The target is a sulfurtransferase TusA family protein from Pseudomonadota, and the binder is a nanobody whose residues are numbered sequentially along the chain.

Target sequence: MPEEKIVDARDTFCPGPLMELISFMKRAEIGDQLELLSTDEGSANDVPEWISKVGHELVSNEKIDDVWHIKVRKAK

Starting nanobody, the first parent sequence: QVQLVESGGGLVQVGGSLRLSCVVSGSISYMLFLGWYRQAPGKRREMVADILIGGDTEYAGSVKGRFTISRDNAKKTSYLQMNNVKPEDTGVYYCRLYSSTDYWGQGTQVTVSS

Co-folded model of the target and the binder:
């Protein structure tokens, strides 16, 4: 079954949130969804770029109450 | 000011090896991905290798198994190890950095002689 997990990286700075996401992604199974929580503005641009370059799926990228909620799905 | 400086280019015999280095200097907080591109006379610039933050790599088909890209984040440096070089590897090699936008080096010449 695909899993969904939250990667809470609030109150860290670039590249911290992305590095946490990468760590979780390495342990995830294909089809798993991860939701990164980041208060770092750089995450909104850099996480999608990394996801696109590697070939994973960007599910959503939303800012809610000054927190970026970036959902991604492992595709390979 | 972000600057990329390539080094290690030069003459190499067919079948030989050469190691290129690219040092990133200036105000940069991190390096999302680093790469090497090359351009031969009369041809378009082509991707050779990329290495991403987190360690993932990608290679052009023509260099797979012969070239290896690596990075040293502490030294802000990427390396291209070129093994078993062929005449078609001749060209100017450019370092690329992506960090919010693209940065390019001035290039270093690699010439493969028979």
């Amino acid at each position: 079954m695909p899993e969904e997990k939250i990667v809470d990286a609030r109150d860290t700075f670039c590249p911290g949130p992305l590095m946490e996401l990468i760590s979780f992604m390495k342990r995830a199974e294909i089809g798993d969804q991860l939701e990164l929580l980041s208060t770092d503005e750089g995450s909104a641009n850099d996480v999608p770029e990394w996801i696109s370059k590697v070939g994973h799926e960007l599910v959503s990228n939303e800012k809610i109450d000054d927190v970026w909620h970036i959902k991604v799905r492992k595709a390979k | 000011q972000v600057q990329l400086v390539e080094s290690g280019g030069g003459l190499v015999q067919v079948g030989g090896s050469l190691r290129l280095s690219c040092v990133v200097s200036g105000s940069i907080s991190y390096m999302l991905f680093l790469g090497w591109y090359r351009q031969a006379p009369g041809k378009r610039r082509e991707m050779v290798a990329d290495i991403l933050i987190g360690g993932d790599t990608e290679y052009a088909g023509s260099v797979k198994g012969r070239f290896t890209i690596s990075r040293d984040n502490a030294k802000k440096t990427s390396y291209l190890q070129m093994n078993n070089v062929k005449p078609e590897d001749t060209g100017v090699y450019y370092c690329r950095l992506y960090s919010s936008t693209d940065y390019w080096g001035q290039g270093t010449q690699v010439t493969v002689s028979s």

Every structure and binding effect described here is a computed estimate, not a measurement, and would need experiments to confirm it.

## Variant 1: Leu32→Met/Tyr98→Phe

Leu32 sits in the nanobody's first binding loop (CDR1), where it packs against Asp46 and Trp50 on a target helix. Tyr98, in the third loop (CDR3), lies against the target's Glu49. One replacement swaps a branched greasy side chain for a flexible one; the other removes a hydroxyl group.

On the matter of Leu32→Met/Tyr98→Phe, predicted binding suffers, and the parent sequence stays as it was. The model finds no dependable placement for this variant, so its new contacts can't be read. Nor can the loss be assigned to either replacement. Met32's greater flexibility may be part of it.

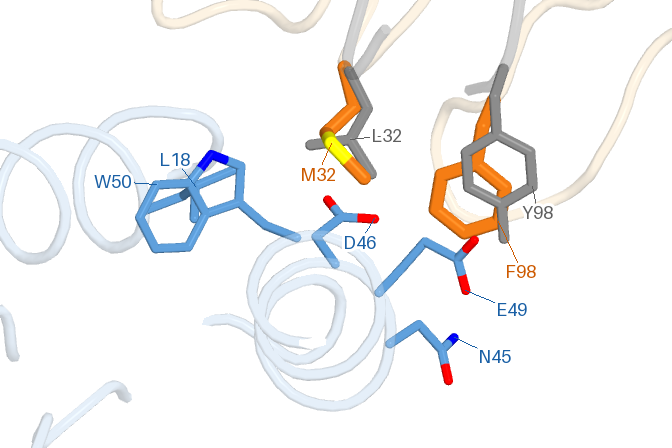
Leu32→Met and Tyr98→Phe, shown with target residues Leu18, Asn45, Asp46, Glu49 and Trp50; old side chains are gray, new ones orange and target residues blue. These views use one predicted model apiece and draw its polar contacts as dashes; a bond that most other predictions lack is treated as absent in the text.

## Variant 2: Phe33→Leu

Phe33, also in CDR1, rests its aromatic ring on the target's Lys53. Leucine keeps the greasy character but loses the flat ring.

For Phe33→Leu, the model expects binding to fall, so the parent sequence is kept. Again no reliable pose emerges. A plausible reason is that leucine offers less surface than an aromatic ring for covering the long side chain of Lys53.

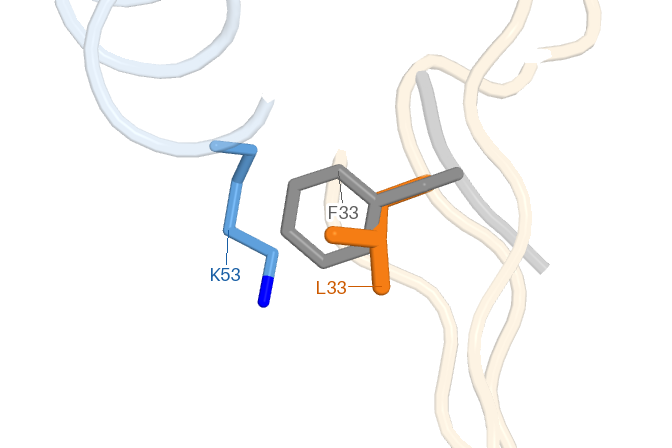
Phe33→Leu, shown with the target's Lys53.

## Variant 3: Tyr98→Leu

Here Tyr98 is replaced alone. In the parent sequence it packs on the target's Glu49.

The Tyr98→Leu substitution is predicted to reduce affinity for the target, and the parent sequence remains in place. Leu98 still packs on Glu49. The binder's Arg96 also no longer sits close to the target's Lys53, which should, if anything, relieve a repulsion between like charges. The contacts therefore don't explain the loss. Perhaps a purely greasy side chain is a poorer neighbor for a charged glutamate than one with a polar group.

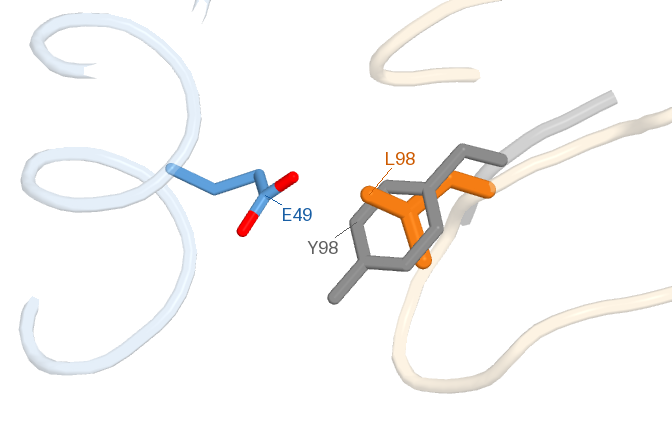
Tyr98→Leu, shown with the target's Glu49.

## Variant 4: Asp50→Gly

Asp50 belongs to the second binding loop (CDR2). It packs on the target's Lys53 and forms a salt bridge with it, negative charge against positive. Glycine has no side chain to do either.

On the matter of Asp50→Gly, binding is predicted to suffer badly, and the parent sequence is unchanged. The variant has no trustworthy pose, but the likely reason is simple: the charge that paired with Lys53 is gone.

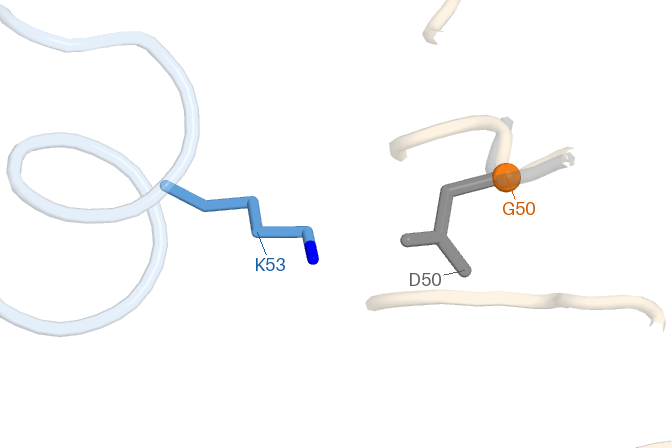
Asp50→Gly, laid onto the earlier design's pose, with the target's Lys53.

## Variant 5: Tyr30→Arg

Tyr30, in CDR1, packs on the target's Cys14, Pro15 and Asp46, and also hydrogen-bonds to Asp46. Arginine brings a positive charge near that aspartate, but no aromatic ring.

For Tyr30→Arg, the model expects binding to fall steeply, so the parent sequence carries on. No confident contacts can be listed for Arg30. It seems that attraction to Asp46 doesn't make up for losing the ring that covered Cys14 and Pro15.

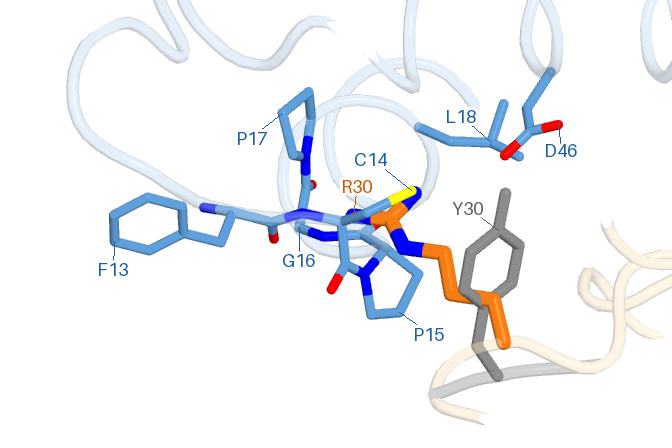
Tyr30→Arg, laid onto the earlier design's pose, with target residues Phe13, Cys14, Pro15, Gly16, Pro17, Leu18 and Asp46.

## Variant 6: Ser99→Arg

Ser99, in CDR3, makes no steady contact with the target. Arginine is much longer and positively charged.

The Ser99→Arg substitution is predicted to enhance affinity for the target, and this variant becomes the new parent sequence. Arg99 forms a salt bridge with the target's Asp46. Nearby, Tyr98 gains a hydrogen bond to Glu49, while Asp50 no longer packs on Lys53. The new pairing of opposite charges is the likely source of the gain.

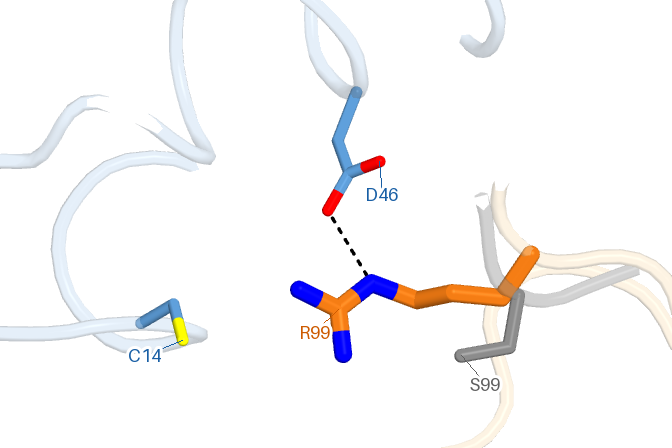
Ser99→Arg, shown with target residues Cys14 and Asp46.

## Variant 7: Asp56→Glu/Tyr98→His

Asp56, in CDR2, only grazes the target's Trp50 and Val54. Tyr98 packs on Glu49 and hydrogen-bonds to it. Glutamate keeps the negative charge of aspartate on a longer side chain; histidine is a smaller, polar aromatic.

On the matter of Asp56→Glu/Tyr98→His, predicted binding improves, and both replacements are carried forward. Glu56 now packs on Trp50 and Val54 and hydrogen-bonds to Trp50, probably because of its extra reach. His98 keeps the hydrogen bond to Glu49. Tyr30 gains packing on Asp46 and Leu32 on Glu49, though Arg99 loses its salt bridge in this model. The two replacements' shares can't be separated.

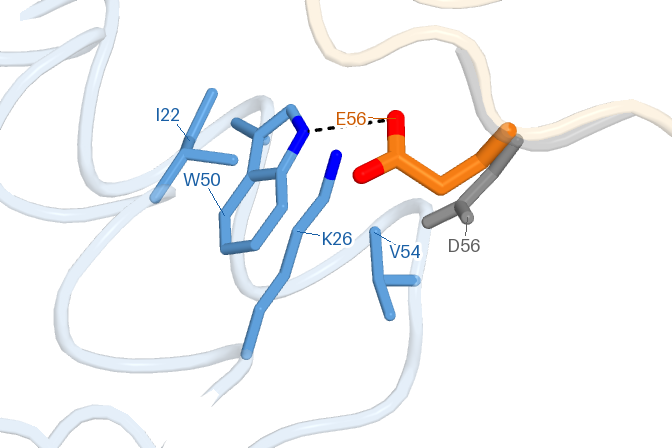
Asp56→Glu, shown with target residues Ile22, Lys26, Trp50 and Val54.

## Variant 8: Leu52→Trp/Ile53→Tyr

These neighbors lie in CDR2. Leu52 packs on the target's Trp50 and Lys53, and Ile53 on Pro15 and Met19. Both replacements are large aromatics.

For Leu52→Trp/Ile53→Tyr, the model expects binding to fall sharply, and the parent sequence holds its place. Yet contacts are added: Trp52 also reaches Glu49, Tyr53 also reaches Leu18 and makes a backbone hydrogen bond to Trp50, and Arg99 regains its salt bridge with Asp46. Against that, Phe33 loses its packing on Glu49, Trp50 and Lys53. The added bulk may crowd Phe33 out.

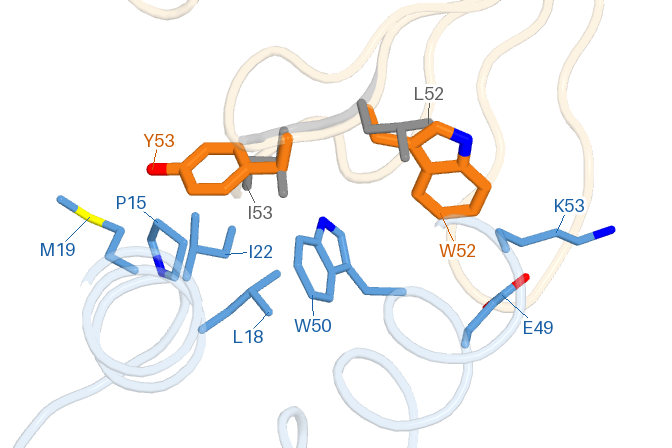
Leu52→Trp and Ile53→Tyr, shown with target residues Pro15, Leu18, Met19, Ile22, Glu49, Trp50 and Lys53.

## Variant 9: Leu34→Ile/Ile53→Val

Leu34, in CDR1, has no steady contact with the target, while Ile53 packs on Pro15 and Met19. Both replacements are conservative, and valine is slightly smaller than isoleucine.

The Leu34→Ile/Ile53→Val substitution is predicted to enhance affinity for the target, and it becomes the new parent sequence. Val53 packs on Leu18 and Met19, giving up Pro15, and Arg99 again packs on and pairs with Asp46. Ile34 still touches nothing steadily. A compact side chain may simply fit better at position 53, but the pair was tested only together.

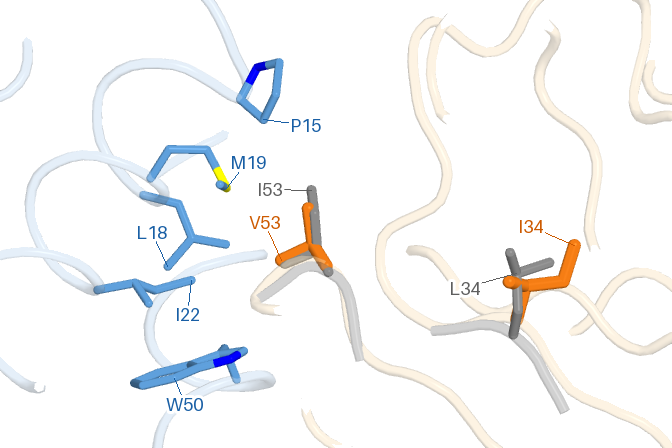
Leu34→Ile and Ile53→Val, shown with target residues Pro15, Leu18, Met19, Ile22 and Trp50.

## Variant 10: Phe33→Asn/Ser100→Pro

Phe33 now packs on the target's Glu49, Trp50 and Lys53. Ser100, in CDR3, makes only fleeting contact with Glu49. Asparagine is small and polar; proline is rigid.

On the matter of Phe33→Asn/Ser100→Pro, binding is predicted to suffer heavily, leaving the parent sequence in place. The pose is too uncertain to read. Losing the aromatic surface at position 33 is a likely contributor, though proline's stiffness could matter too.

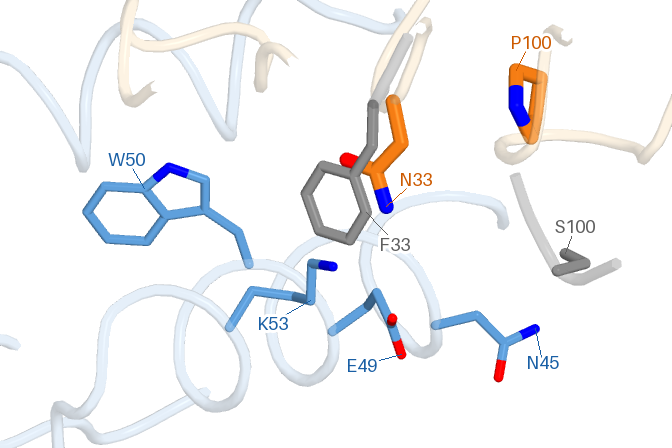
Phe33→Asn and Ser100→Pro, shown with target residues Asn45, Glu49, Trp50 and Lys53.

## Variant 11: Tyr30→Gly/Phe33→Tyr

Tyr30 packs on the target's Cys14, Pro15 and Asp46 and hydrogen-bonds to Asp46; Phe33 covers Glu49, Trp50 and Lys53. Glycine strips away one side chain, and tyrosine adds a hydroxyl to the other.

For Tyr30→Gly/Phe33→Tyr, the model expects binding to fall a long way, so neither replacement is kept. No contacts can be assigned with confidence. Glycine can't replace the packing of Tyr30, which probably hurts, but the effect of Tyr33 is not isolated.

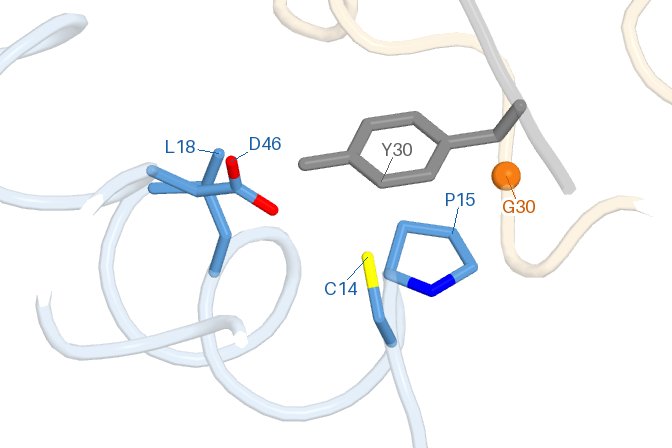
Tyr30→Gly, shown with target residues Cys14, Pro15, Leu18 and Asp46.

## Variant 12: Leu52→Lys

Leu52 packs on the target's Trp50 and Lys53. Lysine brings a positive charge to this greasy spot.

The Leu52→Lys substitution is predicted to reduce affinity for the target severely, and the parent sequence stands. No dependable pose results. Placing one lysine near another likely adds repulsion.

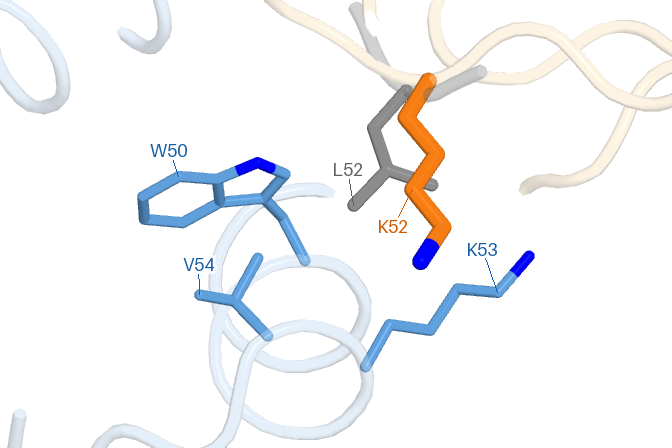
Leu52→Lys, shown with target residues Trp50, Lys53 and Val54.

## Variant 13: Phe33→Tyr/Gly54→Ser

Phe33 packs on the target's Glu49, Trp50 and Lys53. Gly54, in CDR2, makes a backbone hydrogen bond to Lys26. Both replacements add a hydroxyl.

On the matter of Phe33→Tyr/Gly54→Ser, predicted binding suffers greatly, and the parent sequence is retained. Tyr33 hydrogen-bonds to the backbone of Glu49 and Trp50, and Ser54 packs on Ile22 and Trp50 and hydrogen-bonds to Trp50. However, Leu52 loses Trp50, Val53 loses Leu18, and Glu56 loses its hydrogen bond to Trp50. The new polar contacts seem not to repay that disruption.

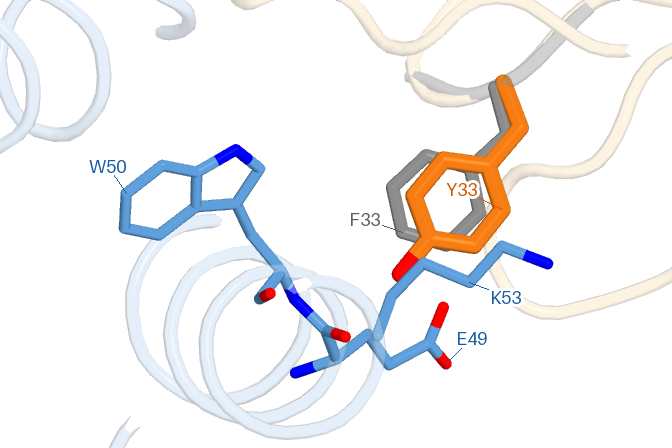
Phe33→Tyr, shown with target residues Glu49, Trp50 and Lys53.

## Variant 14: Leu52→Phe

Leu52, packed on the target's Trp50 and Lys53, is replaced by a larger, aromatic but still greasy residue.

For Leu52→Phe, the model expects binding to fall dramatically, and the parent sequence is kept. Phe52 packs on Lys53 and Val54 but no longer on Trp50. Asp50 loses its salt bridge with Lys53, and Val53 its packing on Met19. The larger ring probably disturbs its neighbors.

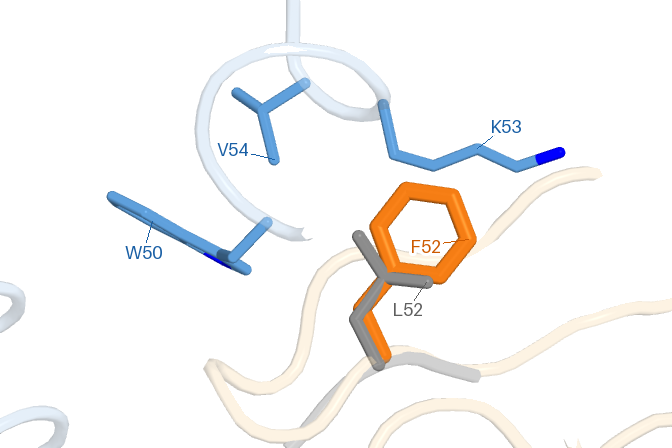
Leu52→Phe, shown with target residues Trp50, Lys53 and Val54.

## Variant 15: Tyr30→Trp/Glu56→Tyr

Tyr30 packs on the target's Cys14, Pro15 and Asp46 and hydrogen-bonds to Asp46. Glu56 packs on Trp50 and hydrogen-bonds to it. Both positions receive large aromatics.

The Tyr30→Trp/Glu56→Tyr substitution is predicted to reduce affinity for the target, so the parent sequence persists. Trp30 adds packing on Leu18, and Tyr56 packs on Trp50 and Val54, but neither keeps its predecessor's hydrogen bond. The binder's Glu58 gains a salt bridge with Lys53, while Arg99 no longer packs on Asp46. Lost polar contacts may outweigh the extra surface.

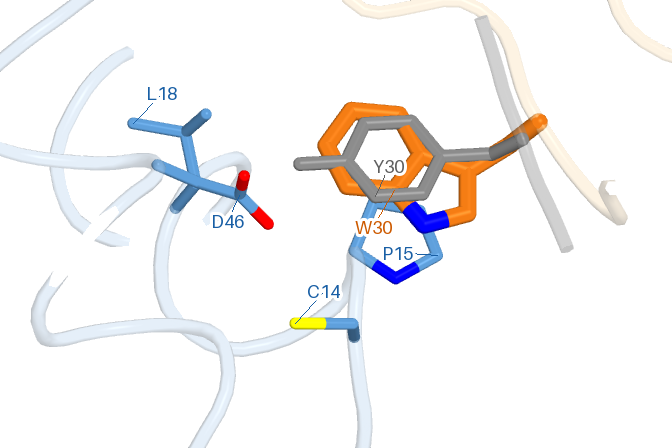
Tyr30→Trp, shown with target residues Cys14, Pro15, Leu18 and Asp46.

## Variant 16: Tyr30→Met/His98→Lys

Tyr30 has the same contacts as before, and His98 hydrogen-bonds to the target's Glu49. Methionine is greasy but not aromatic; lysine is positively charged.

On the matter of Tyr30→Met/His98→Lys, binding is predicted to suffer profoundly, and the parent sequence is unchanged. No reliable pose is available. Lysine's charge should suit Glu49, so the loss may owe more to methionine, which lacks tyrosine's ring and hydroxyl; the pair leaves this unsettled.

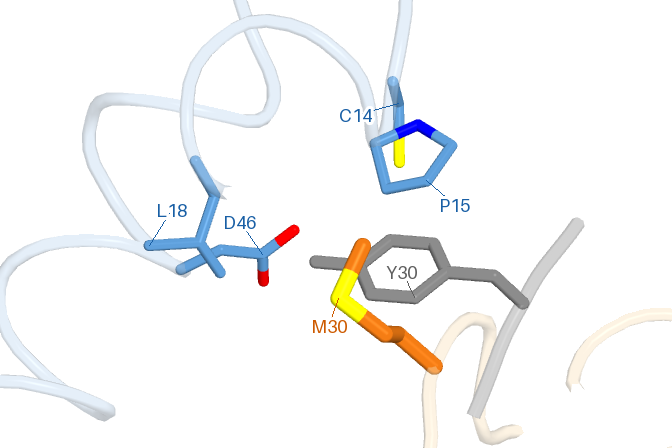
Tyr30→Met, shown with target residues Cys14, Pro15, Leu18 and Asp46.

## The overall best

The best design is the one from variant 9, carrying Leu34→Ile, Ile53→Val, Asp56→Glu, Tyr98→His and Ser99→Arg. Its predicted binding is far better than the starting nanobody's, with a confidently modelled interface.

Final sequence: QVQLVESGGGLVQVGGSLRLSCVVSGSISYMLFIGWYRQAPGKRREMVADILVGGETEYAGSVKGRFTISRDNAKKTSYLQMNNVKPEDTGVYYCRLHRSTDYWGQGTQVTVSS

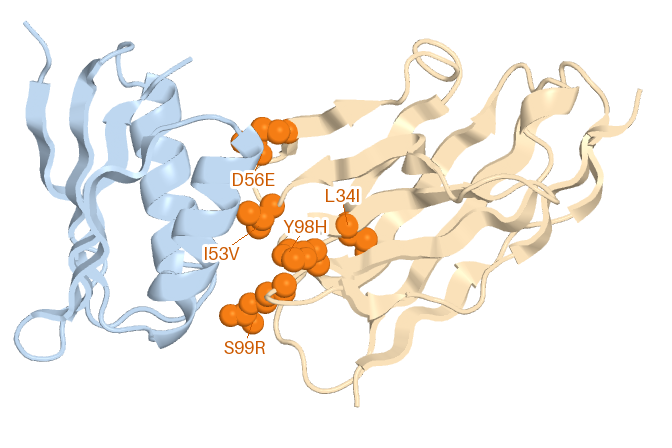
The whole final complex, with the target pale blue, the binder pale orange and the side chains that differ from the start as orange spheres.

## What this target wants from a binder

The predictions favor a greasy and aromatic core ringed by well-placed charges. At position 30, they favor tyrosine, which both packs on Cys14 and Pro15 and hydrogen-bonds to Asp46; all four alternatives do worse, though only arginine was tested alone. At position 33, they favor phenylalanine: leucine alone is worse, and asparagine and tyrosine fail in pairs.

Position 52 favors leucine, since lysine and phenylalanine each cost a great deal alone. Position 53 seems to prefer something compact such as valine, and Gly54 looks best left alone, but both lessons come from paired replacements.

For charge, the predictions favor Asp50 opposite Lys53 and Arg99 opposite Asp46, each supported by a single replacement. Glu56 beside Trp50 and His98 beside Glu49 look favorable, but they arrived together. Things to avoid are extra bulk in CDR2, positive charge at position 52, and new polar contacts bought by disturbing the packing around Trp50 and Lys53.